Mutating a minibinder against a Hymenobacter lipocalin-like protein

The target is a lipocalin-like domain-containing protein from Hymenobacter.

Target sequence: MRLTISTTFLSLLLLVTACTKSDQPVPTPSDTYKGTSTLSGTYKGTFQRNNASSSGQISQVSLTFADAKWTGTSQIQKYPALCSGTYEVSSSNEITFVNACIWTAEFDWTLILSGKYTLVMKDDELELSKTTGSSQDIYRLRRE

Starting binder sequence: QNYSPMLKKFKFKNYNLQVVIAEPKEKDGYLYFVVDISYADDDDPRMQVLLKYDPDEDEVELLEQADAGGFSDDELDELVEYQMKAVKAHVAQQ

All structures and outcomes here are computed predictions rather than measurements, so real binding may differ.

1. What do D44L and L50W do to the starting binder, the first baseline? Result: The pair is predicted to be very harmful. In the baseline, the binder's loop residue D44 rests on target T110, and its L50, in strand 5, lies against target I102. The mutant has no reliable placement on the target. Tryptophan may be too bulky, or leucine may suit the loop less well than a polar residue. Neither mutation is kept.

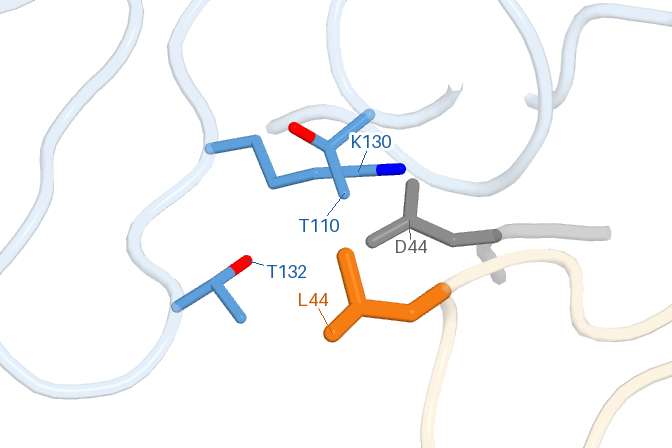
Binder D44L near target T110, K130 and T132, with the old side chain gray, the new one orange and target residues blue. Each close-up shows one of several predicted models, with close polar atoms joined by dashes; the description keeps to bonds found in a majority of the models.

2. How does the binder fare with E23Q and E64D? Result: These mutations are predicted to be strongly harmful, and the baseline stands. The binder's loop residue E23 forms a salt bridge with target K69 and touches target T86, while its E64, in strand 6, grazes target I102. The mutant's binding position is uncertain. Both changes look conservative, but one removes the salt bridge's negative charge and the other shortens a side chain, and either could matter.

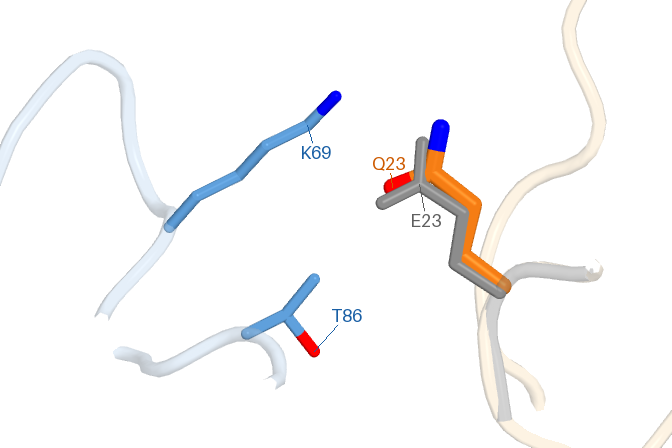
Binder E23Q, overlaid on the baseline pose, beside target K69 and T86.

3. What follows from the loop mutations P5A and D44N? Result: They are predicted to be very helpful, and this mutant becomes the baseline. Binder P5 lay against target T86, whereas A5 meets target V98. Binder N44 keeps the contact with target T110. Elsewhere, binder Q48 gains a hydrogen bond to the backbone of target C101, and binder V34 loses touch with target I102. Removing proline may let its loop settle against a hydrophobic neighbor, though neutralizing position 44 could also contribute.

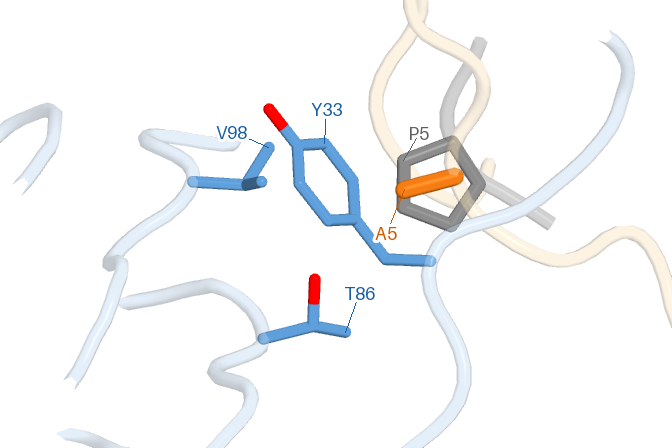
Binder P5A with target Y33, T86 and V98.

4. What happens with L7M and V34A? Result: The combination is predicted to be very harmful and is dropped. Binder position 7, in strand 1, makes no lasting contact either way. In strand 4, V34 covers target A100 and C101, while A34 meets A100 and I102. The binder shifts: its K25 gains a hydrogen bond to target S84, but its Q48 and E64 leave target I102, and Q48 loses its bond to target C101. Alanine may be too small to hold the earlier arrangement.

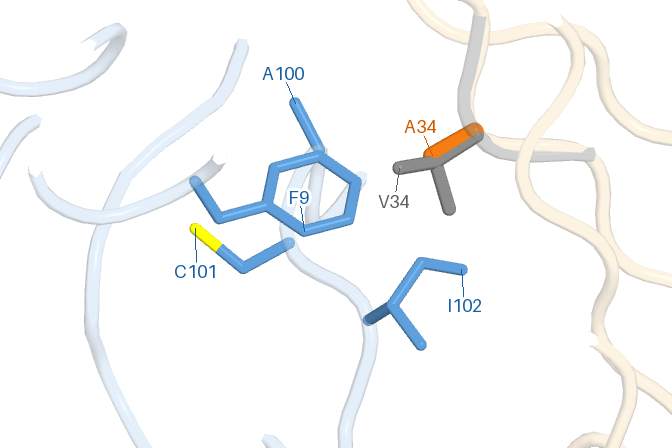
Binder V34A near target A100, C101 and I102, with the old binder overlaid on the new pose.

5. What is the effect of S4T and M47E? Result: The prediction is a strongly harmful one, so the baseline is unchanged. Binder loop position 4 has no consistent target contact before or after, and position 47, in strand 5, only brushes target W109 in both. The binder moves, bringing its V34 back against target I102. These contacts do not explain the loss.

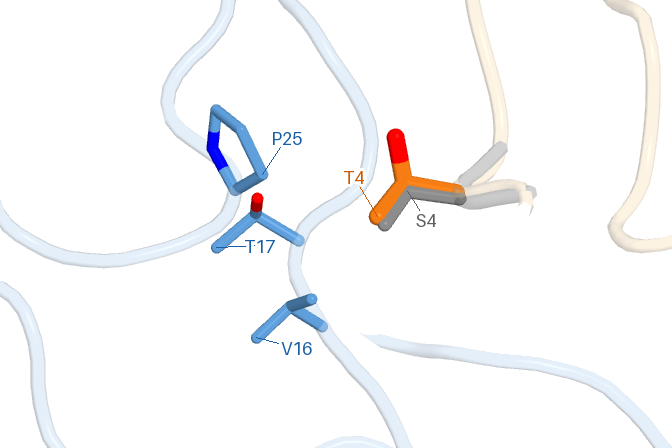
Binder S4T with target V16, T17 and P25, the old binder superimposed on the new pose.

6. What if A5P is combined with H90Y? Result: This is predicted to be harmful, and neither mutation is retained. The restored proline trades target V98 for T86, and the binder's position shifts. Binder residue 90, in the helix, makes no stable contact as histidine or tyrosine. The reversal supports a preference for alanine at position 5, although H90Y prevents a clean test.

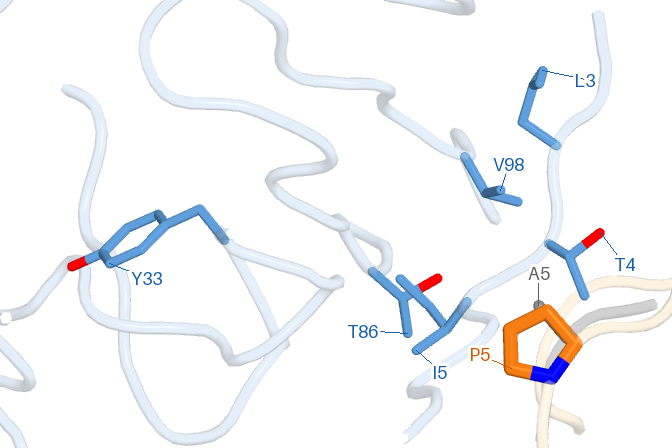
Binder A5P among target residues including Y33, T86 and V98.

7. How do K9V and V20W affect the design? Result: They are predicted to be highly harmful and are discarded. Binder K9, in strand 1, has no regular partner on the target, but binder V20, in strand 2, sits against target V98. The mutant cannot be placed with confidence. A large indole ring plausibly crowds a spot where two valines fit together, though an indirect effect of K9V is possible.

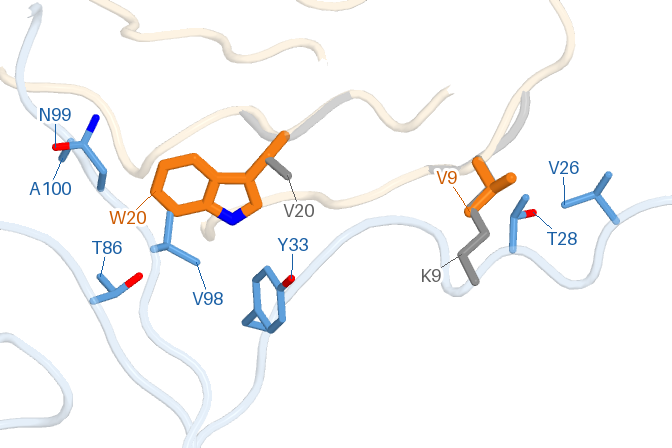
Binder V20W and K9V, overlaid on the baseline pose, with target residues including T86, V98 and A100.

8. What comes of L7R and A66N? Result: The pair is predicted to be helpful and enters the baseline. Binder L7 had no lasting contact, whereas R7 lightly touches target T96, F97 and V98. In strand 6, binder N66 preserves alanine's contact with target W109 and adds a hydrogen bond to the backbone of target W103. A short amide that pairs with exposed backbone is a likely source of the gain, but arginine may share the credit.

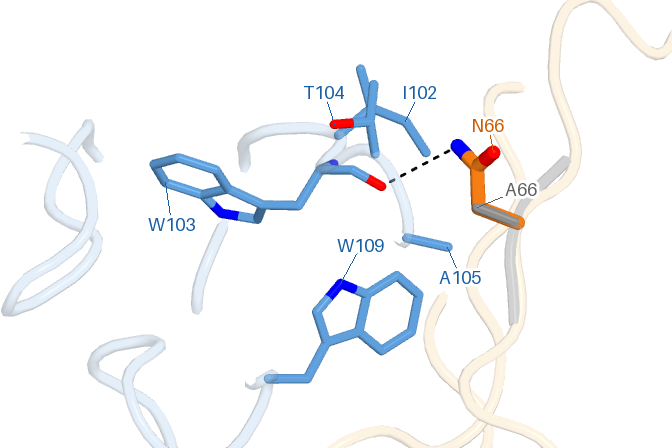
Binder A66N with target I102, W103, T104, A105 and W109.

9. How does the binder respond to K25M and N66A? Result: A large harmful effect is predicted, so K25 and N66 stay. Binder K25, in strand 3, skims target S84, A100 and C101, and methionine maintains none of these contacts. Binder A66 still meets target W109 but cannot make the side-chain hydrogen bond to target W103. This again suggests that the bond is useful, although K25M may account for part of the loss.

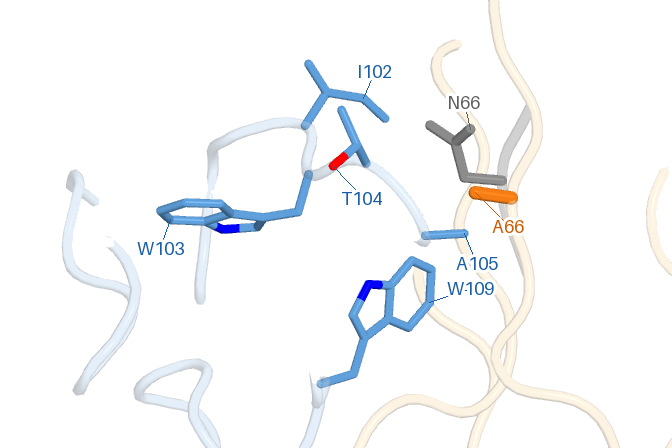
Binder N66A beside target residues including W103 and W109.

10. What do V34L and Q48M bring? Result: They are predicted to be very harmful and are not adopted. In the current baseline, binder V34 contacts target A100, C101 and I102. Binder Q48, in strand 5, lies against target I102 and W109 and hydrogen-bonds to the backbone of target W103. No dependable pose emerges for the mutant. Methionine lacks the amide for that bond, and leucine may fit poorly in valine's space.

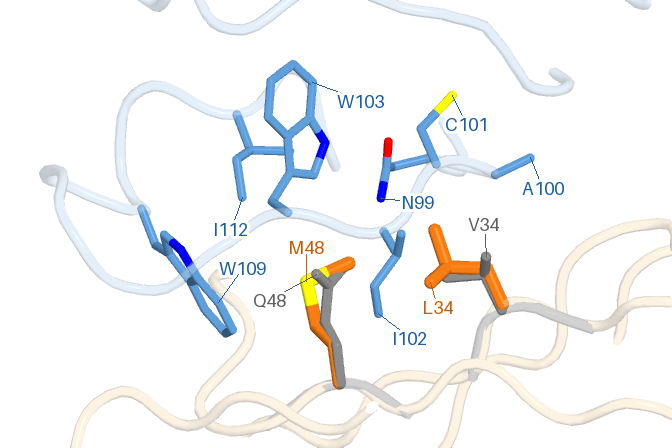
Binder Q48M and V34L, overlaid on the baseline pose, near target A100, C101, I102, W103 and W109.

11. What about R7Y together with A22M? Result: This pairing is predicted to be strongly harmful, leaving the baseline as it is. Binder R7 brushes target T96, F97 and V98, while binder A22, in strand 2, sits against target A100. The mutant's placement is too uncertain to assign contacts. Two facing alanines probably leave little room for methionine, though tyrosine may also play a part.

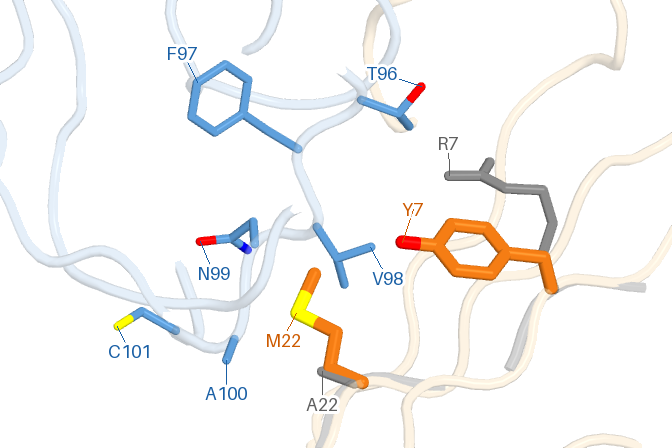
Binder A22M and R7Y, superimposed on the baseline pose, along target T96 to C101.

12. Where do D43R and D67Y lead? Result: They are predicted to be very harmful, and both are dropped. The binder's loop residue D43 touches target G115, hydrogen-bonds to the backbone of target K116 and forms a salt bridge with target K130, while its own backbone bonds to target S114. Binder D67, in strand 6, only grazes target W109. The mutant finds no convincing pose, perhaps because arginine brings positive charge near lysines and cannot accept hydrogen bonds as aspartate does.

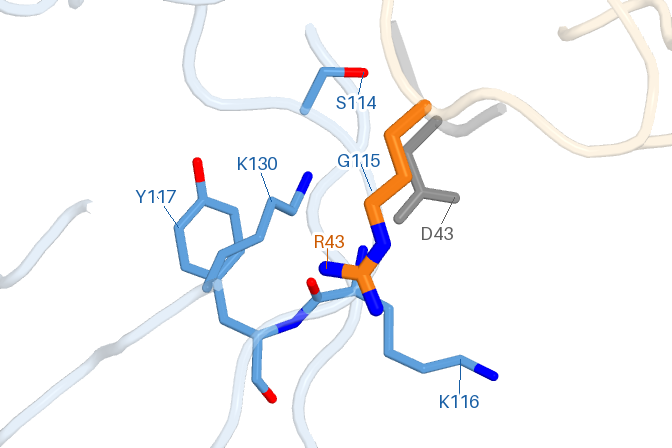
Binder D43R, overlaid on the baseline pose, with target S114, G115, K116 and K130.

13. What happens when A5R accompanies R46I? Result: The change is predicted to be highly harmful and is set aside. Binder A5 rests on target V98, and binder R46, in strand 5, has only a marginal contact with target W109. Where the mutant sits is unclear. A long, charged arginine may be a poor match for the small hydrophobic contact at position 5, but its effect cannot be separated from that of R46I.

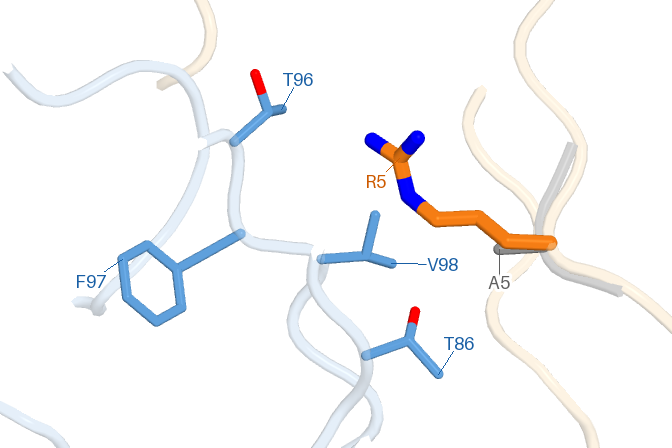
Binder A5R, overlaid on the baseline pose, near target T86, T96, F97 and V98.

14. How do A22P and E64L turn out? Result: They are predicted to be very harmful, so the baseline holds. Binder A22 contacts target A100 and binder E64 contacts target I102, but the mutant has no trustworthy pose. Proline lacks the backbone NH used in strand pairing and may distort the binder's sheet. Leucine might seem suited to a neighboring isoleucine, yet any such benefit is hidden in this pair.

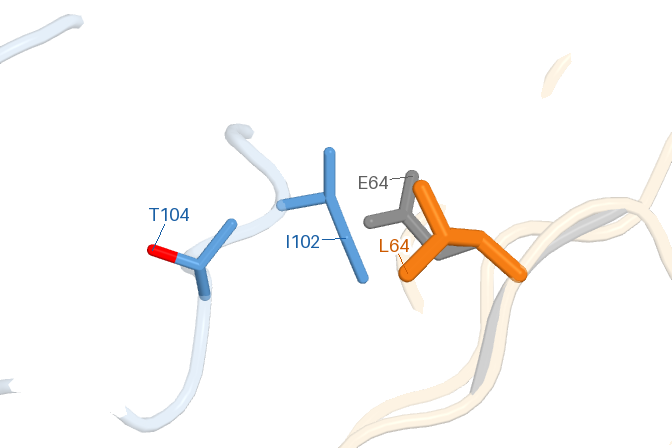
Binder E64L, superimposed on the baseline pose, beside target I102 and T104.

15. What is the outcome of V34I and A68M? Result: The mutations are predicted to be harmful and are not kept. Binder I34 retains target C101 and I102 but loses valine's contact with target A100. At binder loop position 68, methionine keeps target W109 and also reaches target A105. That extra contact may fail to offset a poorer fit at position 34, where alanine and leucine also appear in losing mutants.

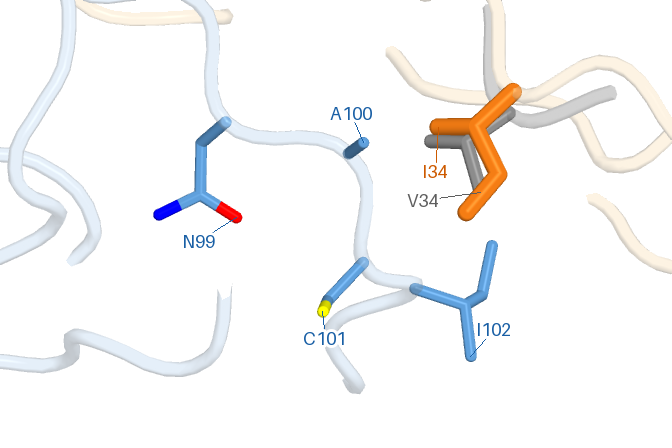
Binder V34I with target N99, A100, C101 and I102.

16. What do A22F and Q48E do? Result: Together they are predicted to be strongly harmful, and the baseline remains. Binder A22 normally meets target A100, while binder Q48 touches target I102 and W109 and bonds to the backbone of target W103. The mutant cannot be positioned reliably. Phenylalanine may overfill the alanine site, and glutamate puts a charge beside hydrophobic residues while removing a hydrogen-bond donor.

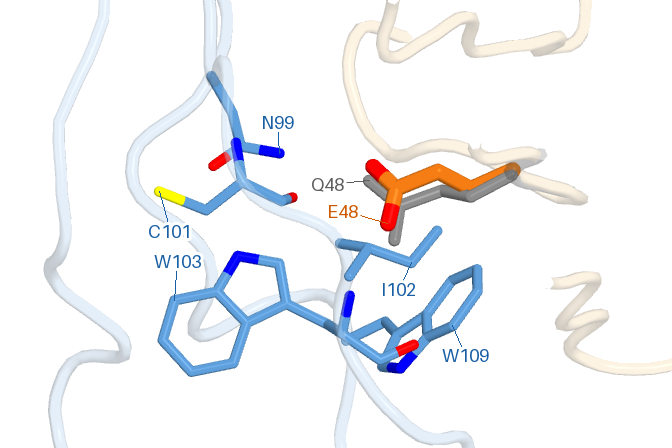
Binder Q48E, overlaid on the baseline pose, near target I102, W103 and W109.

17. How does the design fare with Q18I and D36E? Result: This pair is predicted to be helpful and is carried forward. Binder position 18, in strand 2, has no persistent contact in either form. In strand 4, D36 scarcely reaches target N99, whereas E36 hydrogen-bonds to target N99 and S114. Binder R7 settles on target T96, and both binder N44 and the backbone of binder D43 bond to target K130. The D43 salt bridge disappears, as does binder P45's contact with target W109. Glutamate's extra reach probably helps, though Q18I may contribute indirectly.

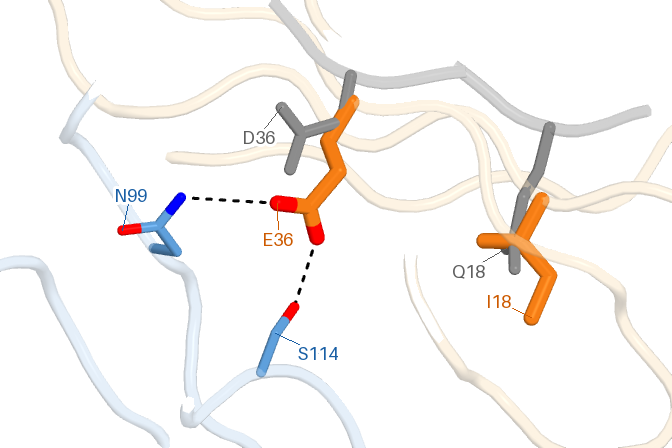
Binder D36E and Q18I with target N99 and S114.

18. What follows from D43K and R46A? Result: They are predicted to be very harmful and are discarded. Binder K43 keeps its backbone bond to target K130 but loses aspartate's contact with target G115 and bond to the backbone of target K116. Binder position 46 still just brushes target W109. Binder P45 regains W109, but binder E36, N44 and E64 lose their links to target N99, K130 and I102, respectively. Positive charge at position 43 again seems unsuitable, although R46A is not tested alone.

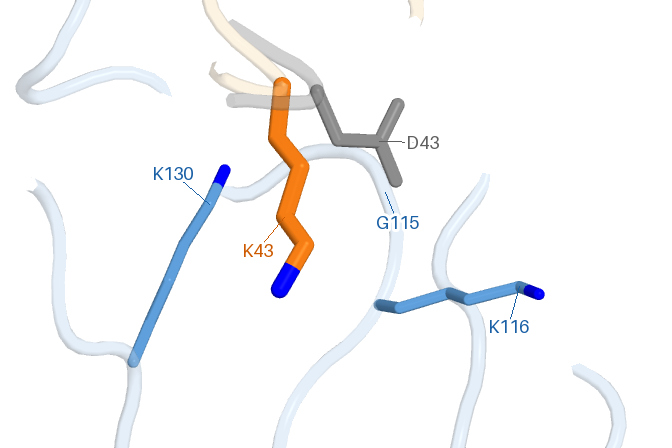
Binder D43K beside target G115, K116 and K130.

The best design is mutant 17, which carries P5A, L7R, Q18I, D36E, D44N and A66N. It is predicted to be far better than the starting binder, and its interface is modelled with confidence.

Final binder sequence: QNYSAMRKKFKFKNYNLIVVIAEPKEKDGYLYFVVEISYADDDNPRMQVLLKYDPDEDEVELLEQNDAGGFSDDELDELVEYQMKAVKAHVAQQ

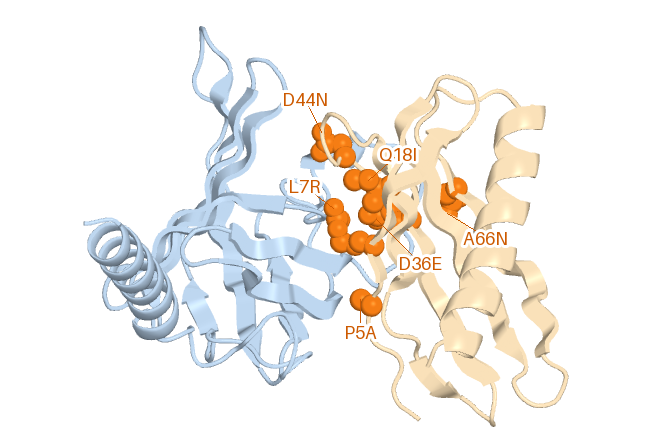
The whole final complex, with the target pale blue, the binder pale orange and side chains that differ from the start as orange spheres.

What does this target want from a binder? Because the mutations come in pairs, preferences at single positions are inferences. The predictions favor small hydrophobic residues along target V98 to C101: binder A5 and V20 against V98, A22 against A100, and V34 against A100 and C101. Nearby, they favor an acidic binder E23 opposite target K69 and a long binder R7 reaching target T96.

Around target W103 and W109, they favor amides at binder positions 48 and 66, each bonding to the W103 backbone while resting on W109. Binder E64 and A68 flank these, on target I102 and W109. A polar network completes the interface: binder E36 reaches target N99 and S114, binder D43 bonds to the backbone of target K116, and binder N44 bonds to target K130 and T132, with binder P45 lying against target I112 and S114.

The predictions disfavor bulky residues at binder positions 5, 20 and 22, proline at 5 or 22, resizing V34, removing the amide at 48 or 66, and positive charge at 43.